Substitutions in an antibody Fv modelled against a DUF7455 domain-containing protein

Target, a DUF7455 domain-containing protein from unclassified Caudoviricetes: MEPVVAEPEVEATEERPLSNRLNHSDRCDACGAQAFVWATMPNAKEGLRYCSHHFNKYEAKLREYAIDIVDERYKINLKASASSPD

Starting Fv, with heavy (HC) and light (LC) chains each numbered sequentially: VH: EVQLLESGGGLVQPGGSLRLSCAASGFSVLVYDMTWVRQAPGKGLEWVSSIPALEDDTYYADSVKGRFTISRDNSKNTLYLQMNSLRAEDTAVYYCAKIARQPPPNFGKGLWGRGTLVTVSS VL: DIQMTQSPSSLSASVGDRVTITCRASQSISSSLNWYQQKPGKAPKLLIYAASTLESGVPSRFSGSGSGTDFTLTISSLQPEDFATYYCQQIYSYPWTFGQGTKLEIK

Predicted starting complex, target first:
């Protein structure tokens, strides 16, 4: 069992825990790729999920209108060494 | 509770203008591909215009380019179609639609309004 | 522009029959095809999107298949409430286009 999250790039060693609410079954609402961001919109009961590409593209608009953003894009930059025996 | 409701149709003379509204509830019009589709009496469906999710670009059928303008007001959660220089061939029921595109469960729900009738005649 | 050609334009079938409606695109649209049902005086209702994905609440007797240019809507066992006109629509590229429709009459 390999740790899912590696913390090699935490700049200030902040104690803020990284969100881990999204998984492989969460699919981007724009393209169907794996989602790494969840956005809650003011007029919807359902959240919207986005892959990193589409969230990067739409980030300004989503942050302007969303009630909440759960951003797990850190998972994309996890090193392959997180799967190593260390 | 999730619905689209069109309004603003009516009888108008050739060359006139109308503005259709489509009020959405239960979802945000900003984050889906919003579309107008029309159906002339006794005829098939014709795509009129779309405004894609999270984009400012707008797209139109050749038959309406330069005369119709789609827009949305995110604060009112409403889609609009401004129709200018109307012609008899624009006579149709106009439907507002949220278009389904791909399999993710949250994105698969397509939805159509009831339609609003536009009649263009002298 | 991508033309969508439906076949047949109309058909009559009996309750219980297997019904097949085809839609051909003038160029590849991958799987970017939706199927709709429309009853007289009503708005269209989405049946299938992405060529083969059944919309929530649609009976399992409906199915879709195909990719590229040739697509099929199948009703495995026709029911009296399936009397309607059916449309395909490509959403691969603008301008989006519908097929001309297939009127299904139940004998």
């Amino acid at each position: 069992m390999e740790p899912v999250v590696a913390e090699p790039e935490v700049e200030a060693t902040e104690e803020r825990p990284l969100s881990n609410r999204l998984n492989h079954s969460d699919r981007c609402d724009a393209c169907g790729a794996q989602a790494f961001v969840w956005a809650t919109m003011p007029n919807a009961k359902e959240g919207l999920r986005y892959c990193s590409h589409h969230f990067n593209k739409y980030e300004a608009k989503l942050r302007e209108y969303a009630i909440d953003i759960v951003d797990e894009r850190y998972k994309i930059n996890l090193k392959a060494s997180a799967s190593s025996p260390d | 509770e999730v619905q689209l409701l069109e309004s603003g149709g009516g009888l108008v003379q050739p060359g006139g203008s109308l503005r259709l509204s489509c009020a959405a509830s239960g979802f945000s019009v900003l984050v889906y591909d919003m579309t107008w589709v029309r159906q002339a009496p006794g005829k098939g469906l014709e795509w009129v215009s779309s405004i894609p999710a999270l984009e400012d670009d707008t797209y139109y059928a050749d038959s309406v380019k330069g005369r119709f303008t789609i827009s949305r007001d995110n604060s009112k959660n409403t889609l609009y179609l401004q129709m200018n220089s109307l012609r008899a061939e624009d006579t149709a029921v106009y439907y507002c639609a949220k278009i389904a595109r791909q399999p993710p469960p949250n994105f698969g729900k397509g939805l159509w309004g009831r339609g609003t009738l536009v009649t263009v005649s002298s | 522009d991508i033309q969508m050609t439906q076949s047949p334009s109309s058909l009559s079938a009996s309750v219980g029959d297997r019904v097949t409606i085809t839609c051909r695109a003038s160029q590849s649209i991958s799987s970017s095809l939706n199927w709709y049902q429309q009853k007289p005086g009503k708005a269209p209702k989405l049946l299938i999107y992405a060529a083969s994905t059944l919309e929530s609440g649609v009976p399992s007797r409906f199915s879709g298949s195909g990719s590229g240019t040739d697509f099929t809507l199948t009703i495995s066992s026709l029911q009296p409430e399936d009397f309607a006109t059916y449309y395909c629509q490509q959403i691969y590229s603008y301008p989006w286009t519908f097929g001309q429709g297939t009127k299904l009459e139940i004998k």

All structures and effects on binding were computed, and none was measured.

Mutant 1. The HC substitutions were L to F at position 54 (CDR-H2), and P to N at 105 and N to R at 106 (CDR-H3). L54 had packed against target Y50, Y58 and L62, while P105 and N106 only grazed the target. This binder was predicted to outbind the starting design and became the reference. F54 kept the same partners and N105 made no steady contact. R106, although near the like-charged target R49, formed salt bridges with target D29 and E46 and hydrogen-bonded to the G47 backbone. Better aromatic packing or charge pairing may have helped, but neither was isolated.

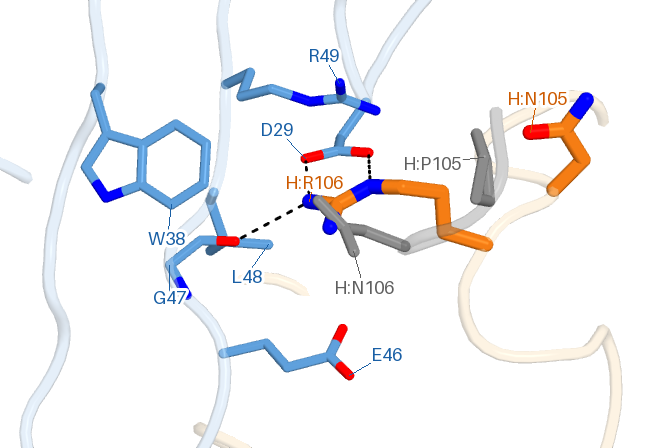
HC N106R and P105N near target D29, E46, G47 and R49, with old side chains in gray, new ones in orange and target residues in blue. The close-ups each come from a single predicted structure, whose polar contacts are dashed; the text goes by what most predictions agree on, which may be fewer bonds.

Mutant 2. V was changed to A at HC position 31 (CDR-H1) and F to N at 107 (CDR-H3). Both old residues had rested on target L48, and F107 also on E46. The variant was expected to bind more tightly than the reference and replaced it. A31 still packed against target L48, whereas N107 had no lasting partner. The contacts did not explain the gain.

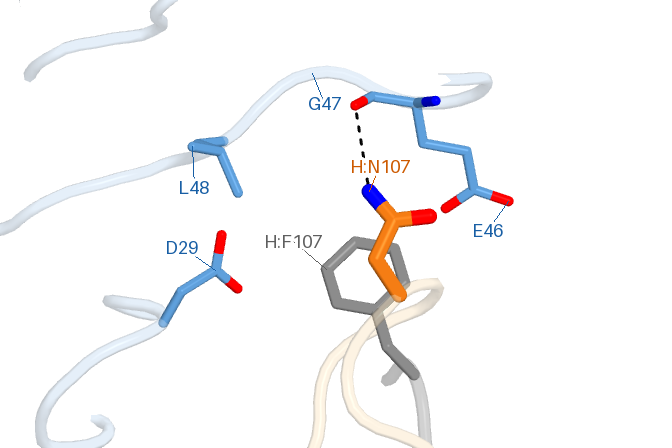
HC F107N beside target D29, E46, G47 and L48.

Mutant 3. This HC mutant combined G to Y at position 26 and S to T at 28 (CDR-H1) with F to L at 54. G26 had made backbone hydrogen bonds to target N43 and K45, S28 had touched M41, and F54 had lain against Y50, Y58 and L62. Modelled in complex, the variant appeared to be a weaker binder and was set aside. Y26 lost the bond to target N43 but packed against K45, and T28 added a bond to the P42 backbone. L54 kept the same neighbours, though perhaps filled the space less well.

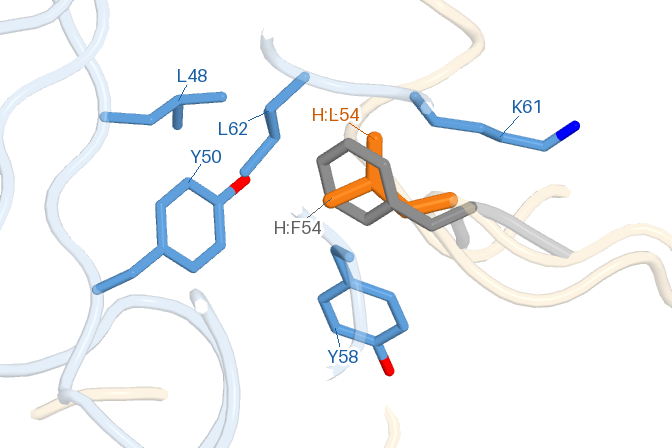
HC F54L among target Y50, Y58, K61 and L62.

Mutant 4. F was changed to V at HC position 54, where the ring had contacted target Y50 on a strand and Y58 and L62 on a helix. Built from the reference, this variant was computed to be a much weaker binder and was dropped. V54 touched target Y58 and K61 but no longer Y50 or L62. Valine was probably too short to span this hydrophobic patch.

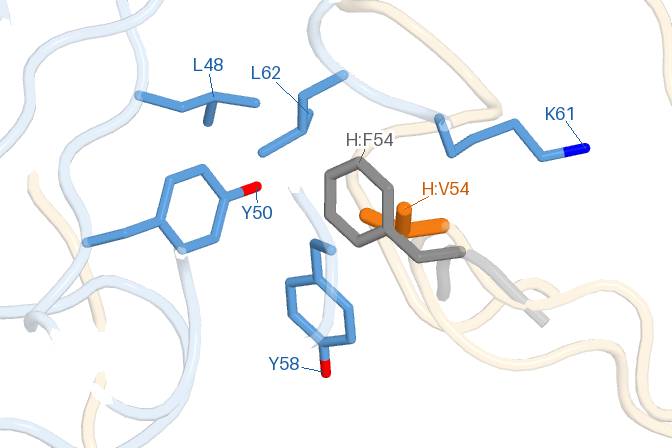
HC F54V with target Y50, Y58, K61 and L62.

Mutant 5. The HC substitutions were F to I at position 27 and L to Y at 30 (CDR-H1), and P to K at 103 (CDR-H3). F27 had bonded backbone to backbone with target N43, L30 had packed against K61 and Y65, and P103 against C31 and G32. The resulting binder was predicted to fall far short of the reference, which stayed. I27 and Y30 preserved their contacts, but K103 only brushed target D29, and HC D56 lost its salt bridge to target K61. Either loss could have contributed.

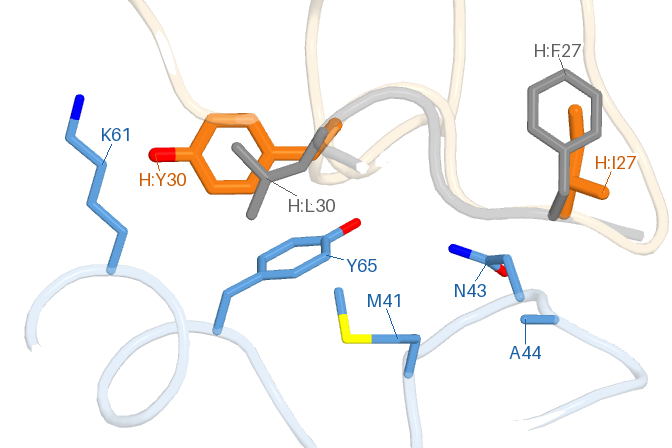
HC L30Y and F27I near target M41, N43, K61 and Y65.

Mutant 6. S was changed to D at HC position 28, where serine had packed only against target M41. The variant was expected to bind more tightly and became the new reference. D28 packed against target M41, N43 and Y65, and hydrogen-bonded to the backbone of N43 and A44 and the side chains of N43 and Y65. Backbone bonds from HC G26 and F27 to this target loop disappeared. A short carboxylate is well suited to accepting bonds from loop amides and a tyrosine hydroxyl, which probably outweighed that loss.

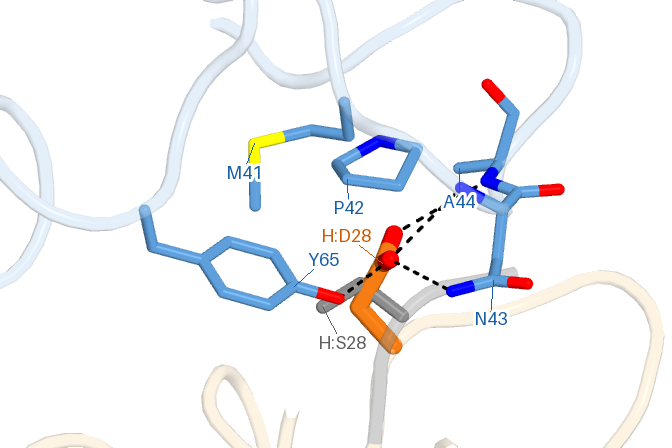
HC S28D beside target M41, P42, N43, A44 and Y65.

Mutant 7. Three HC positions reverted: D to S at 28, F to L at 54 and N to P at 105. D28 had held its hydrogen-bond network and F54 its hydrophobic patch, while N105 in this reference bonded to the target R27 backbone and touched D29. In the modelled complex the variant seemed a far weaker binder, and it was discarded. S28 only skimmed the target loop, L54 kept its partners and P105 had no steady contact. Loss of the D28 network was a likely contributor, given mutant 6.

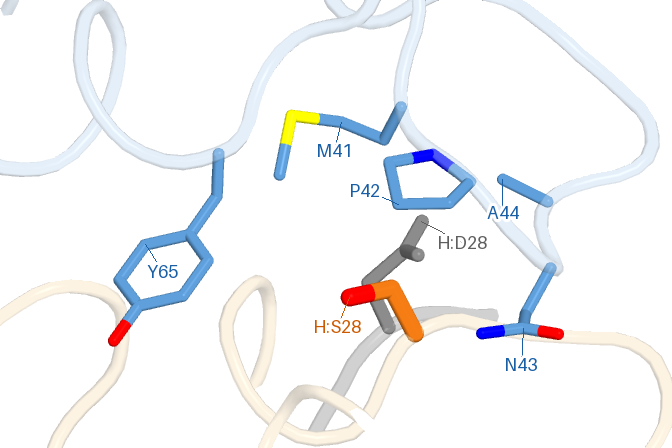
HC D28S with target M41, P42, N43, A44 and Y65.

Mutant 8. A was changed to Y at HC position 31 and Q to E at 102 (CDR-H3). A31 had lightly touched target L48 and Y50, and Q102 target A30. Relative to the reference, this variant was computed to bind much more weakly and was not kept. Y31 packed against target M41, A44 and L48 and bonded to the P42 backbone, while E102 met R27. However, HC D28 lost its contact with target M41 and its bonds to the N43 and A44 backbone, suggesting that the tyrosine crowded it out.

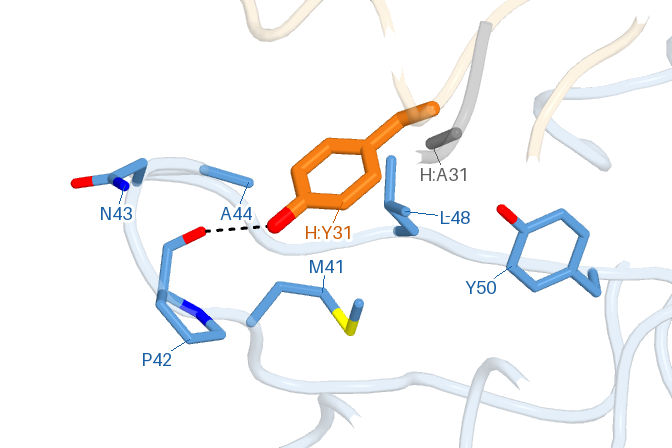
HC A31Y near target M41, P42, A44 and L48.

Mutant 9. The HC substitutions were G to W at position 26, D to Y at 28 and R to Y at 106. G26 had grazed target N43 and A44, D28 had bonded to both and to Y65, and R106 had paired with E46 and the G47 backbone. This binder was predicted to underperform the reference by a wide margin and was rejected. W26 lay against target K45, Y28 against M41 and A44, and Y106 against E46. Aromatic packing apparently did not compensate for the lost polar bonds.

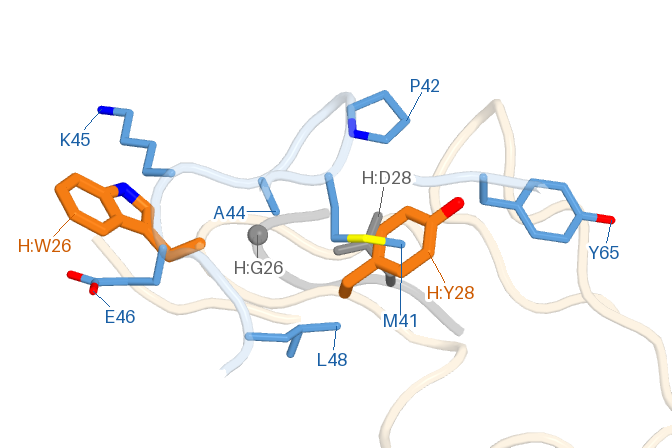
HC D28Y and G26W with target M41, A44, K45 and Y65.

Mutant 10. This HC mutant carried D to S at position 28, with P to L at 103 and K to P at 109 (CDR-H3). Of the old residues, only D28 had steadily engaged the target, at M41, N43, A44 and Y65. The variant was expected to bind far less tightly, so the reference stood. S28 retained only target M41, L103 reached D29 and P109 made no stable contact. The missing aspartate bonds probably mattered, although the proline changes may also have reshaped CDR-H3.

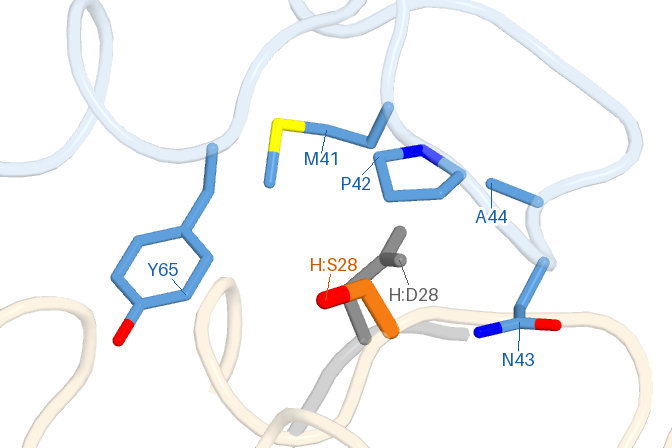
HC D28S next to target M41, N43, A44 and Y65.

Mutant 11. R was changed to K at HC position 106, where arginine had formed a salt bridge with target E46 and a bond to the G47 backbone, close to R49. As modelled, the variant seemed no different as a binder, and R106 was retained. K106 had no persistent contact, while HC N107 gained a hydrogen bond to target D29. The arginine's contacts thus appeared dispensable, perhaps offset by repulsion from target R49 or replaced by the new bond.

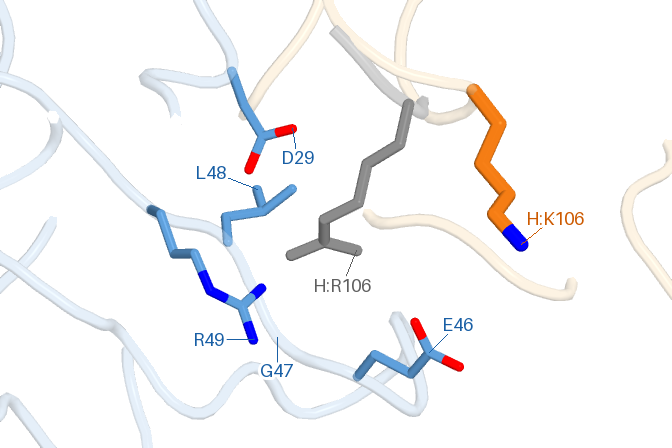
HC R106K near target D29, E46, G47 and R49.

Mutant 12. N was changed to S at HC position 107, which had only brushed target D29, G47 and L48. Built from the reference, the variant was computed to be neither stronger nor weaker and was not adopted. S107 kept a faint contact with target D29. Exchanging small polar residues at this peripheral site apparently mattered little.

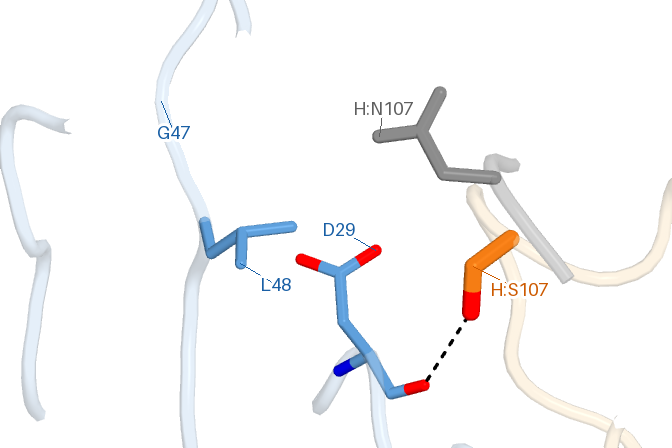
HC N107S beside target D29, G47 and L48.

Mutant 13. Y was changed to L at HC position 32 (CDR-H1) and D to W at 56 (CDR-H2). Y32 had grazed target L48, and D56 had formed a salt bridge with target K61. The binder with both substitutions was predicted to underperform the reference and was dropped. L32 lost touch with the target, and W56 hardly reached K61, although HC F54 gained contact with that lysine. Removal of the charge pair was a plausible cause, but was not tested alone.

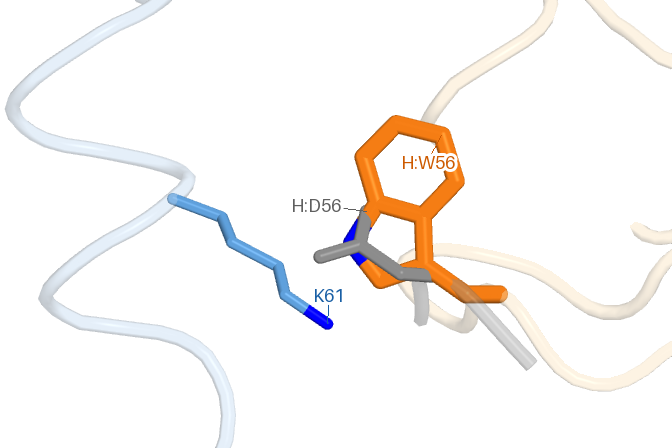
HC D56W next to target K61.

Mutant 14. G was changed to I at HC position 26, which had made only slight contact with target N43 and A44. The variant was expected to bind about as well as the reference, which remained in place. I26 was equally marginal, and new packing of HC P104 against target C28 and D29 brought no evident benefit. Position 26 seemed to have room for a side chain but little for it to grip.

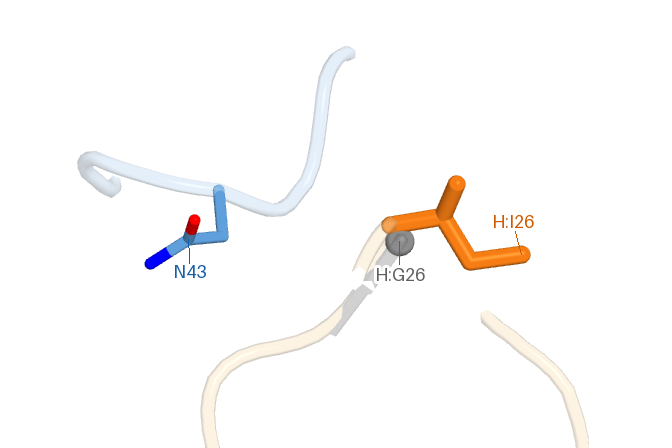
HC G26I near target N43.

Mutant 15. The HC substitutions were F to L at position 27, Y to W at 32 and N to S at 105. F27 had skimmed target N43 and A44, Y32 had skimmed L48, and N105 had bonded to the R27 backbone and touched D29. In the model this variant looked comparable to the reference as a binder, and it was not carried forward. L27 remained peripheral, W32 packed against target D29 and L48, and S105 hydrogen-bonded to D29. The new contacts may simply have balanced those lost.

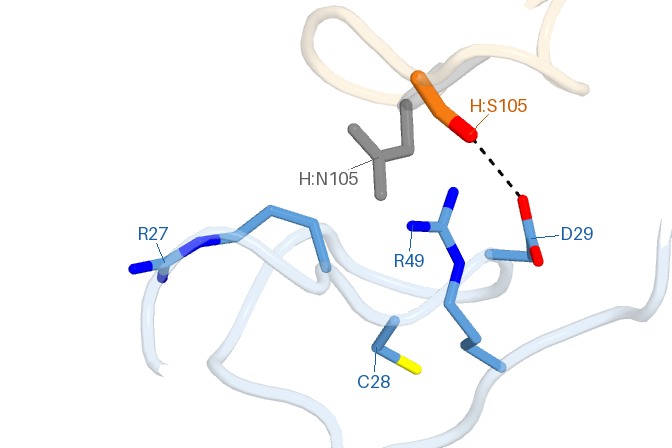
HC N105S with target R27, C28, D29 and R49.

Mutant 16. This HC mutant combined D to F at position 28, F to Y at 54 and R to Y at 106. D28 had bonded to target N43, A44 and Y65, F54 had packed against Y50, Y58 and L62, and R106 had paired with E46. Derived from the reference, the variant was computed to be the weaker binder and was set aside. F28 packed against target M41, P42 and Y65 without hydrogen bonds. Y54 bonded to target Y50 but lost L62, and Y106 only grazed D29. Losing aspartate 28 again offered a likely, if partial, explanation.

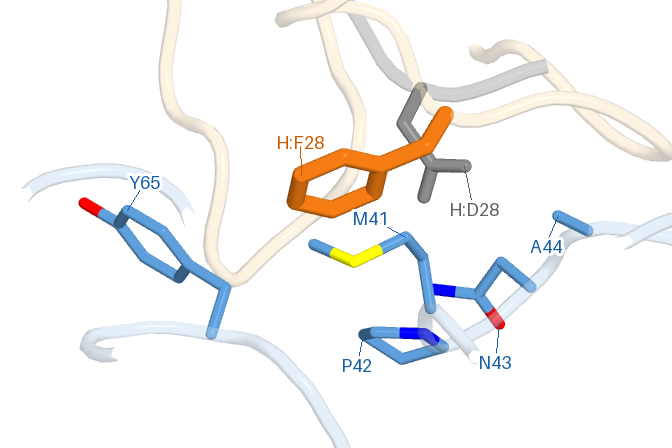
HC D28F among target M41, P42, N43, A44 and Y65.

Mutant 17. G was changed to S at HC position 26 and Y to F at 32. G26 had lightly touched target N43 and A44, and Y32 target L48. This binder was predicted to match the reference, which was kept. S26 stayed at the margin, F32 packed against target L48, and HC N107 gained a bond to target D29. Neither the glycine nor the tyrosine hydroxyl appeared essential.

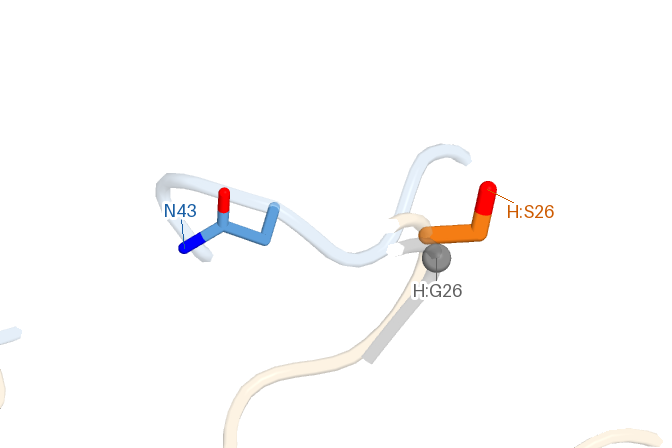
HC G26S beside target N43.

Mutant 18. The HC substitutions were D to Y at position 28, L to A at 30 and D to K at 56. D28 had bonded to target N43, A44 and Y65, L30 had packed against Y65, and D56 had paired with K61. The variant was expected to bind far less tightly and was rejected. Its placement on the target was too uncertain to assign contacts. Lost hydrogen bonds, reduced packing and a positive charge facing target K61 could each have contributed.

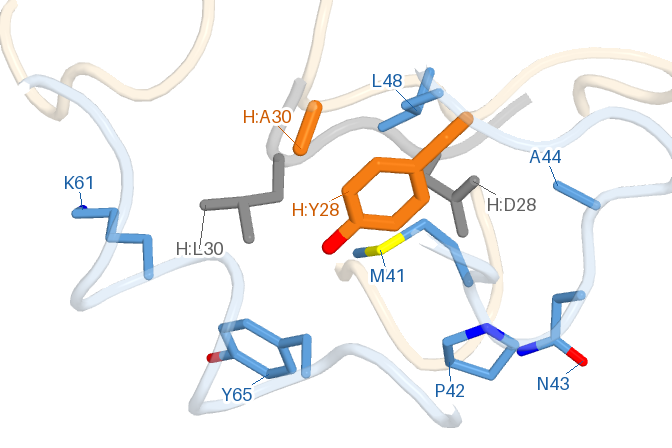
HC D28Y and L30A with target M41, N43, K61 and Y65.

The best design overall was mutant 6, carrying HC S28D, V31A, L54F, P105N, N106R and F107N with an unchanged LC. Its interface was modelled with confidence, and it was predicted to bind far better than the starting design.

Final design: VH: EVQLLESGGGLVQPGGSLRLSCAASGFDVLAYDMTWVRQAPGKGLEWVSSIPAFEDDTYYADSVKGRFTISRDNSKNTLYLQMNSLRAEDTAVYYCAKIARQPPNRNGKGLWGRGTLVTVSS VL: DIQMTQSPSSLSASVGDRVTITCRASQSISSSLNWYQQKPGKAPKLLIYAASTLESGVPSRFSGSGSGTDFTLTISSLQPEDFATYYCQQIYSYPWTFGQGTKLEIK

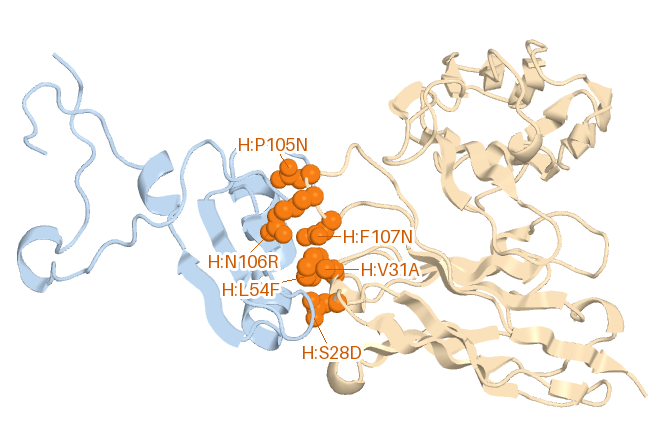
The whole final complex, with the target in pale blue, the binder in pale orange and side chains that differ from the start as orange spheres.

The predictions favored an HC interface with two main anchors, each supported by a single substitution. Position 28 called for aspartate, hydrogen-bonding to target N43, A44 and Y65. Position 54 called for a large hydrophobic side chain spanning target Y50, Y58 and L62, with phenylalanine preferred. Less direct evidence supported keeping D56 opposite target K61, L30 against target Y65 and a small residue at 31. Framework N74 and N77 also rested on target Y65 and N43, respectively, but were never varied.

The edges were more permissive. The models tolerated serine or isoleucine at HC 26, phenylalanine or tryptophan at 32, serine at 105 or 107, and lysine at 106. They disfavored valine at 54 and, in combination with other substitutions, serine or aromatic residues in place of D28, tyrosine at 31 and removal of the negative charge at 56.